# Designing an antibody Fv against lumazine synthase

The target is bacterial 6,7-dimethyl-8-ribityllumazine synthase: MRSTEARPPAIREDLEGDGRRVALLVSRYNEGVCDLLLASAKDGLVAHGVSEDSIEVHRVPGAFELSTAASWAAESRAFDAVIGLGCVIKGETDHDVYINHAVAHGFTSVAARTGVPVILGVLTTNDLAQAEARANPEFGGGKGWECALAALEMMQLRDALAARREPDSPEPNSNTEGAGH

The starting Fv, numbered sequentially along each chain, is: VH: DVQLQESGPSLVKPSQTLSLTCSVTGDSISSGIWSWIRKFPGNRLEYMGFVFSSGASGYNPSLKSRISITRDTSKNQYYLDLNSVTTEDTATYYCANLSKSYWGQGTLVTVSA VL: DIVLTQSPATLSVTPGNSVSLSCRASQSVGKFLHWYQQKSHESPRLLIKYAKILHSGIPSRFSGSGSGTDFTLSINSVETEDFGMYFCQQIVGDNITFGGGTKLEIK

The two are predicted to dock like this:
Amino acid sequence: MRSTEARPPAIREDLEGDGRRVALLVSRYNEGVCDLLLASAKDGLVAHGVSEDSIEVHRVPGAFELSTAASWAAESRAFDAVIGLGCVIKGETDHDVYINHAVAHGFTSVAARTGVPVILGVLTTNDLAQAEARANPEFGGGKGWECALAALEMMQLRDALAARREPDSPEPNSNTEGAGH
Amino acid sequence: DVQLQESGPSLVKPSQTLSLTCSVTGDSISSGIWSWIRKFPGNRLEYMGFVFSSGASGYNPSLKSRISITRDTSKNQYYLDLNSVTTEDTATYYCANLSKSYWGQGTLVTVSA
Amino acid sequence: DIVLTQSPATLSVTPGNSVSLSCRASQSVGKFLHWYQQKSHESPRLLIKYAKILHSGIPSRFSGSGSGTDFTLSINSVETEDFGMYFCQQIVGDNITFGGGTKLEIK
């Protein structure tokens, strides 16, 4: 029932998601694991105050397509953060390595270009059992919960850094946040 | 509609193996986490363990030496085997998927000579 | 193991009144606490997940609060169908554990 290397669950009472809009992008490849990741990420967001109406779920064929969908979601300006959820099981070929590199680079590029946090929630494991264990929401929320916390933390950090640019003006919602982030 | 149905003997003799089947309809056990939970007389609930669709499992340490949870995805069933039972194993046994909030109806198993 | 202590053991209430049920954990479980209802001859029913998320189909008179070690299930204006057992559950430790339960009964 337990991992031999249990970590304390992420407990972040300082994270608040009220008013946030989040896109959850979900790969269909290894759909059983990805559905666990999705459920866990939604629960993490809602448990921290994100309204269910402010969470949009969009599915893509596989992990490779997550970068394109993340670009579309971030560039739409409809979301405060994007979470890409996927699962790649290391196969007998090197194609899984290419997919993982492409997704990680794509997410980093989209986030840097748009100023919208893009959270990498793509599991890469040697087998299905390892992916299931990491996605398992019944042991401290699982990887999807961790991604939800990462999204919240990044959105909160962005706001905090934007506020430092306006020390003499109490205009908290500066239109320069995209340029200064 | 998703249904989980426990089946197996209602009476088991001490020292025997208690074997139960959970039959799942309306959803596939090819993904998810599939658990056994029991309720003792006096309303105490105990989580027994789980199996993933891959066959990997985890067990409550208090039962670890005598429990086995397995599955057969082709039959859409998973199983509980509890060895060397005693009268203290008398309980209502539930199959469940906690993350999806699926529960079976429960089956009372009495361990008695 | 993380011990969950529920109080009171039995709570008698007249329908229409509001009640609160307590669950206290032996160590912090963050928000990883669920509430279940179990009526006679039924399986457990999830009411609240992650301390405060109302499960789909559960009446809004049920609510949850708390974080860390102290948790409360509240029922605003108890109805006759609400009588039965209530259990808290934690999923933080290496073992999933349940509280000993609170019996809600008609006064």

All structures and binding outcomes here are computed predictions, not measurements.

## The heavy-chain loops and CDR-L1

Heavy-chain Ser54 rests on target Leu128 and hydrogen-bonds to Glu132, while light-chain Val29 grazes target Ile11. Does a variant with S54A and V29Y at these sites hold on more tightly?

Seemingly not; its predicted grip loosens sharply, and it cannot be placed reliably on the target. Losing the serine hydroxyl may contribute, as may the tyrosine's bulk.

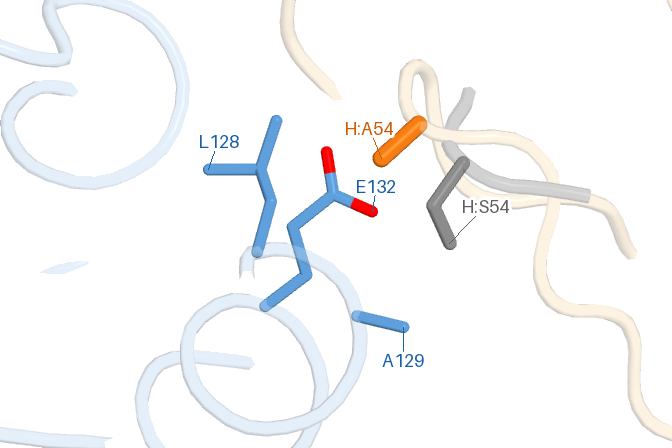
Heavy-chain S54A is shown with the old side chain gray, the new one orange, and target Leu128, Ala129 and Glu132 blue. Only one of the repeated predictions is pictured each time, with dashes for its possible hydrogen bonds; some don't hold up in repeat predictions, and the text doesn't count them.

Is a variant with heavy-chain I33L and L98I plus light-chain S28I and D94S a stronger binder? Ile33 sits against target Leu36 and Asn136 to Glu138, and Leu98's backbone bonds to target Glu138. Ser28 has no steady partner, and Asp94 only brushes the target.

No, it is predicted to be weaker. Leu33 meets target Asn136 and Phe139, Ile98 loses the backbone bond, Ile28 grazes target Ile11, and Ser94 meets target Met1. Shifting the branch points of the heavy-chain side chains may spoil the fit around target Glu138.

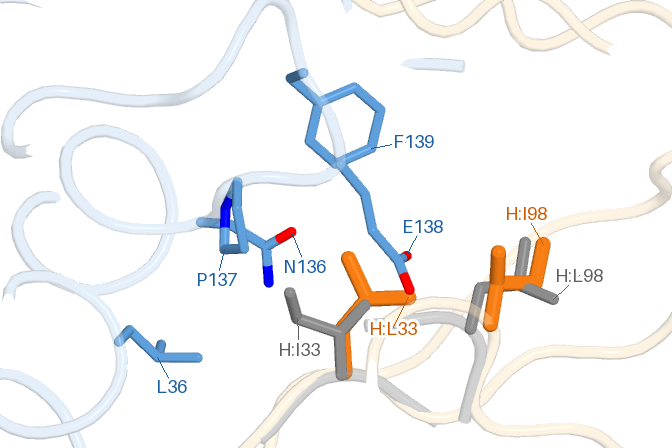
Heavy-chain I33L and L98I appear with target Leu36 and Asn136 to Phe139.

Were the binder to carry heavy-chain S57A and light-chain K31L, how would it fare? Ser57 makes no lasting contact, while Lys31 hydrogen-bonds to the backbone of target Ala47.

Likely better than the starting design, so it becomes the parent for further mutations. Ala57 also lacks a partner, and Leu31 only skims target Ala47 and His48. These contacts do not explain the gain.

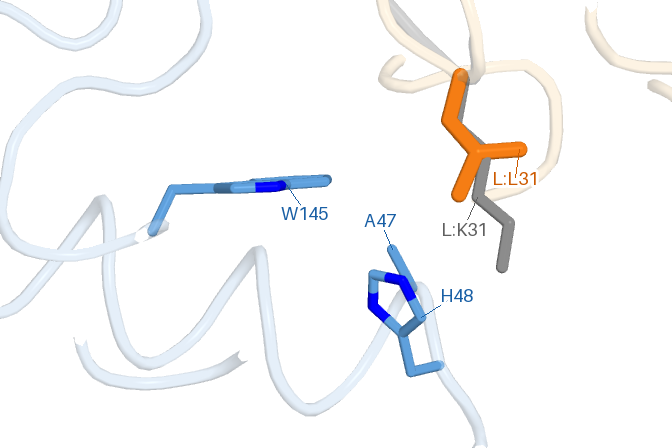
Light-chain K31L appears with target Ala47, His48 and Trp145.

## Around target Pro137 and Trp145

What is the verdict on heavy-chain S54P and Y59D with light-chain F32M and Y50T: tighter, looser or the same? Ser54 bonds to target Glu132, and Tyr59 pairs backbones with target Met1. Phe32 and Tyr50 both lean on target Trp145, among other residues.

Far looser, by prediction, with no dependable placement. Removing two rings from target Trp145 could be costly, and proline lacks both of serine's hydrogen-bond donors.

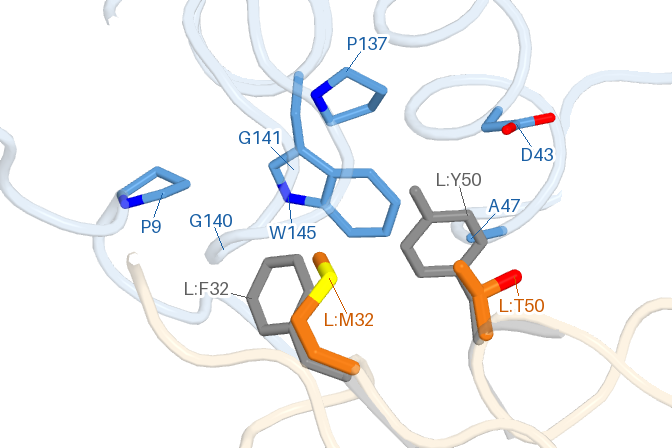
Light-chain F32M and Y50T are laid onto the parent's pose beside target Pro9, Asp43 and Trp145.

Does a variant with heavy-chain I33L and A56S plus light-chain G30S grip more tightly? Ile33 spans target Leu36 and Asn136 to Glu138, Ala56 grazes target Ala129, and Gly30 skims target Ile11 and Glu13.

Seemingly not; its modelled grip loosens. Ser30 settles on target Ile11, which light-chain Phe32 no longer presses against, and Leu33 makes only glancing contacts. Both variants with Leu33 lose, suggesting that its shape suits this spot poorly.

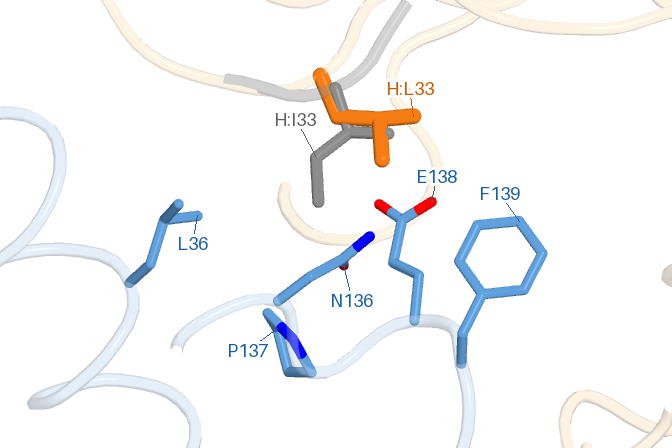
Heavy-chain I33L appears with target Leu36 and Asn136 to Phe139.

Is a variant with heavy-chain I33V, S99H and S101A stronger than the parent? Ile33 covers that same patch, Ser99 touches target Glu138 and bonds to it through its own backbone, and Ser101 has no steady partner.

Yes, it is predicted to be stronger and becomes the parent. His99 keeps the bond and lies against target Pro137, Val33 touches its patch only lightly, and Ala101 still has no partner. Ring-to-ring packing on the proline may help, though no variant isolates it.

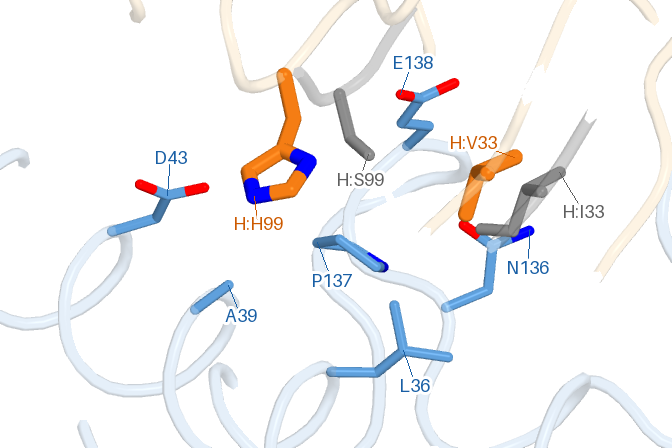
Heavy-chain I33V and S99H appear with target Leu36, Pro137 and Glu138.

With light-chain F32W, D94N and N95M, how would the binder fare? Phe32 nestles among target Pro9, Ile11, Gly140 and Trp145, Asp94 pairs backbones with target Arg2, and Asn95 touches target Met1.

Likely worse than the parent. Trp32 keeps much of the packing and bonds to target Pro9's backbone, but Asn94 and Met95 merely graze target Phe139. Releasing the target's N-terminus may outweigh the new bond.

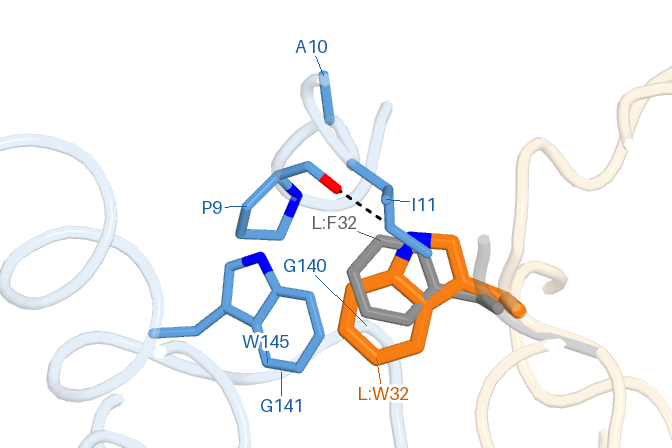
Light-chain F32W appears with target Pro9, Ile11, Gly140 and Trp145.

## The target's Asp43 helix and its neighbours

Do light-chain Y50G and I53L make binding tighter, looser or the same? Tyr50 hydrogen-bonds to target Asp43 and lies against Ala47 and Trp145, while Ile53 covers target Val46 and Ala47.

Looser, as computed. Gly50 makes no lasting contact, and Leu53 keeps only target Val46. Glycine probably leaves a gap where tyrosine supplies both a ring and a hydroxyl.

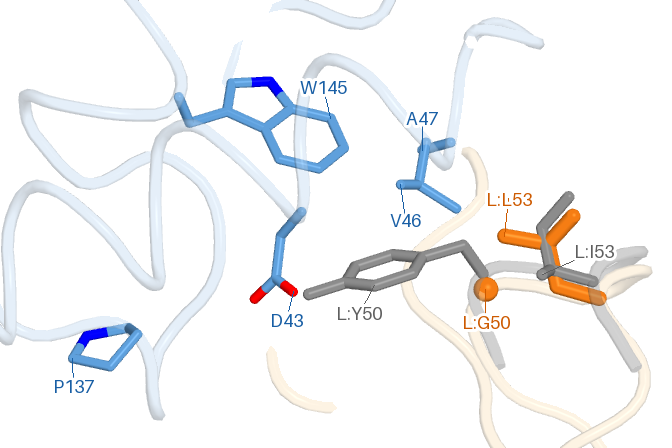
Light-chain Y50G and I53L appear with target Asp43, Val46, Ala47 and Trp145.

Does a variant with heavy-chain F50S and L98N plus light-chain Y50N and D94E hold on more tightly? Phe50 rests on target Phe139, Leu98 grazes target Glu138, and Tyr50 and Asp94 bond to target Asp43 and Arg2, respectively.

Seemingly not; its predicted grip is far looser, and no trustworthy complex emerges. Trading two aromatic rings for small polar groups plausibly removes too much packing.

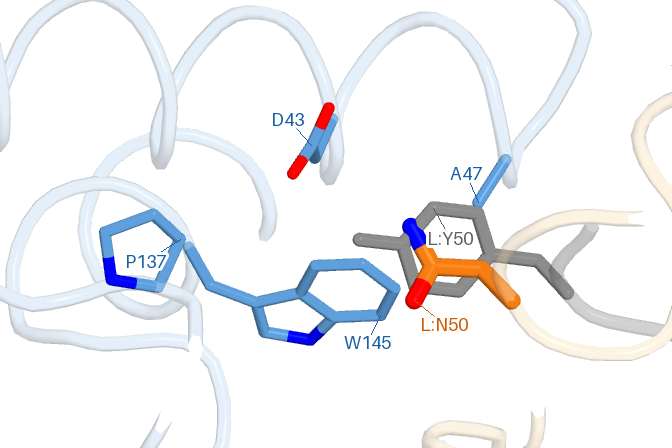
Light-chain Y50N appears with target Asp43, Ala47, Pro137 and Trp145.

Do heavy-chain V33I and H99Q with light-chain L31K and G93D give a stronger binder? His99 engages target Pro137 and Glu138, while Val33, Leu31 and Gly93 make faint contacts around target Leu36, Ala47 and Phe139, respectively.

No, the prediction is about equivalent, so the parent stays. Gln99 preserves histidine's contacts, suggesting that a ring is not essential there. Ile33 and Lys31 pack more closely, perhaps offset by light-chain Tyr50 losing its bond to target Asp43.

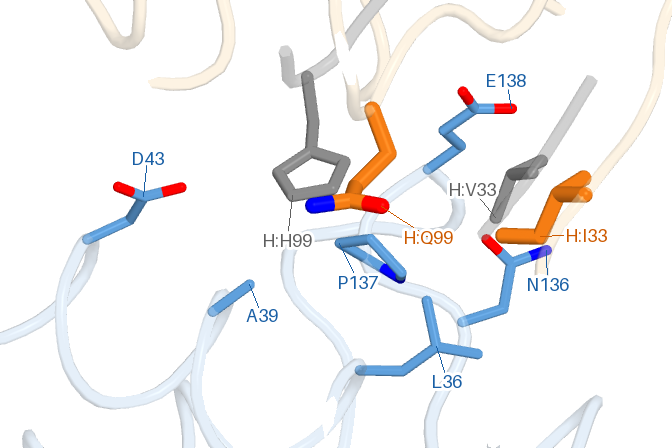
Heavy-chain H99Q and V33I appear with target Leu36, Pro137 and Glu138.

Were the binder to carry heavy-chain V33Y with light-chain K49R and Y50E, how would it fare? Val33 skims target Leu36, Asn136 and Pro137, Lys49 has no steady partner in this parent, and Tyr50 bonds to target Asp43.

Likely far worse, with no reliable placement. Glu50 may repel target Asp43, and Tyr33 may be too large for its site.

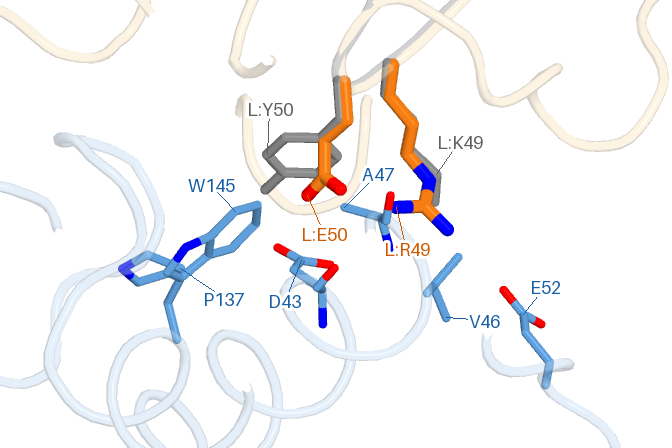
Light-chain Y50E and K49R are laid onto the parent's pose beside target Asp43, Glu52 and Trp145.

## From target Glu132 to Gly140, and the Pro9 loop

Are heavy-chain G32N and S54G with light-chain I96K a route to tighter, looser or unchanged binding? Gly32 brushes target Leu36, Ser54 holds target Leu128 and Glu132, and Ile96 lies against target Phe139.

Looser, in the model, and the binder shifts position. Asn32 still only brushes target Leu36, and Lys96 gains a bond to target Glu138's backbone. Gly54 loses both bonds to target Glu132, which may be the greater cost.

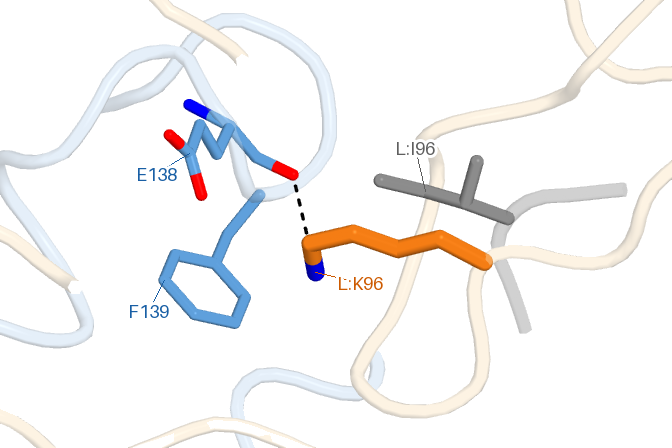
Light-chain I96K appears with target Glu138 and Phe139.

Does a variant with heavy-chain S53H plus light-chain F32Y and K49Q grip more tightly? Ser53 bonds to target Glu132, Phe32 sits among target Pro9, Ile11, Gly140 and Trp145, and Lys49 lacks a lasting contact.

Seemingly not; its computed grip loosens. His53 keeps the bond, Gln49 stays unpartnered, and Tyr32 trades packing on target Pro9 for bonds to target Trp145 and the Ala10 backbone. Added hydrogen bonds may not repay the cost of burying polar groups.

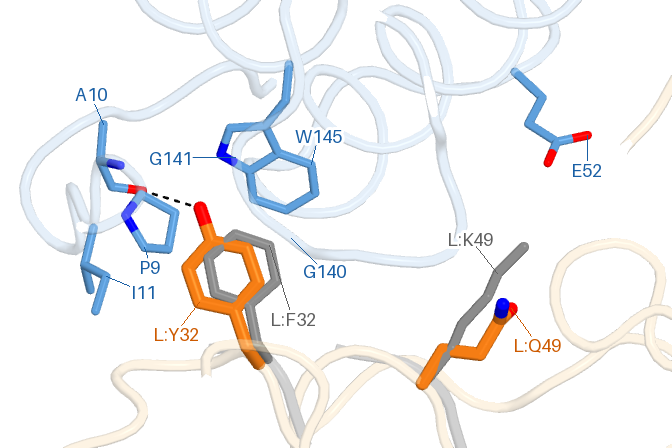
Light-chain F32Y and K49Q appear with target Pro9, Ala10, Glu52 and Trp145.

Is a variant with light-chain I53V, I91S, V92Y and G93N stronger than the parent? Ile53 covers target Val46 and Ala47, Ile91 pairs backbones with target Gly140, Val92 touches target Pro9, and Gly93 grazes target Arg2 and Phe139.

Yes, it is predicted to be stronger and is kept. Ser91 retains the backbone bond and meets target Phe139, while Tyr92 spans target Pro9 and Ile11. Val53 keeps target Val46, and Asn93 touches only lightly. Broader CDR-L3 packing may explain the gain, though no single mutation can take the credit.

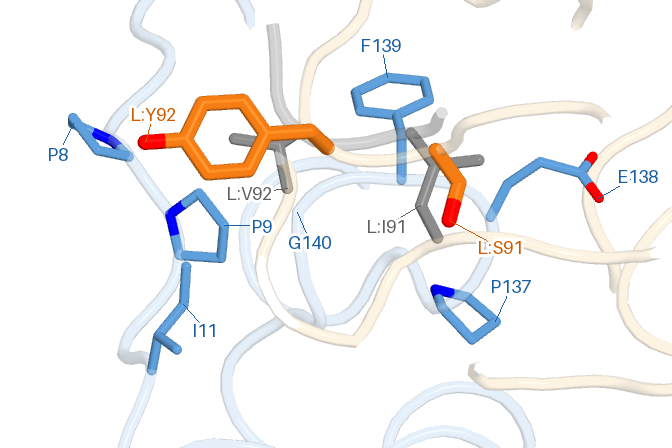
Light-chain I91S and V92Y appear with target Pro9, Ile11, Phe139 and Gly140.

## The whole interface

The best design carries heavy-chain I33V, S57A, S99H and S101A with light-chain K31L, I53V, I91S, V92Y and G93N. It is predicted to bind far better than the start, through a confidently modelled interface.

Its sequence is: VH: DVQLQESGPSLVKPSQTLSLTCSVTGDSISSGVWSWIRKFPGNRLEYMGFVFSSGAAGYNPSLKSRISITRDTSKNQYYLDLNSVTTEDTATYYCANLHKAYWGQGTLVTVSA VL: DIVLTQSPATLSVTPGNSVSLSCRASQSVGLFLHWYQQKSHESPRLLIKYAKVLHSGIPSRFSGSGSGTDFTLSINSVETEDFGMYFCQQSYNDNITFGGGTKLEIK

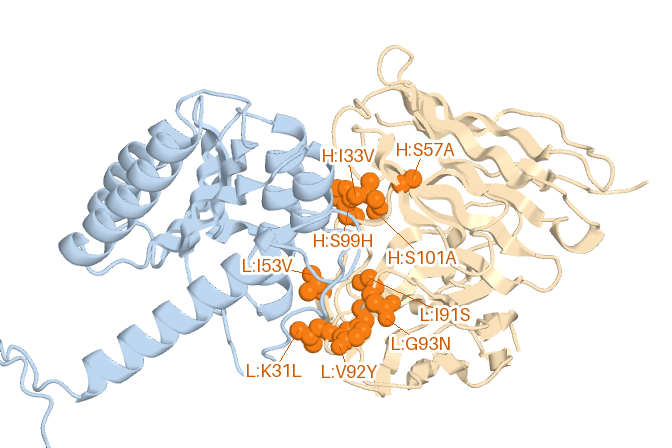
The final complex shows the target pale blue, the binder pale orange and the mutated side chains as orange spheres.

What does this target want from a binder? The predictions favor aromatic rings on its nonpolar patches: light-chain Phe32 and Tyr50 on target Trp145, light-chain Tyr92 on target Pro9 and Ile11, and heavy-chain Phe50 on target Phe139. They also favor hydrogen-bond donors facing its acids: heavy-chain Ser53 and Ser54 for target Glu132, the backbone of heavy-chain Leu98 and His99 for target Glu138, and light-chain Tyr50 for target Asp43. Valine or isoleucine appears to suit heavy-chain position 33, and histidine or glutamine position 99.

Because every variant combines mutations, these preferences are inferences. With that caution, the predictions argue against leucine or tyrosine at heavy-chain position 33, and against replacing heavy-chain Ser54, light-chain Phe32 or light-chain Tyr50.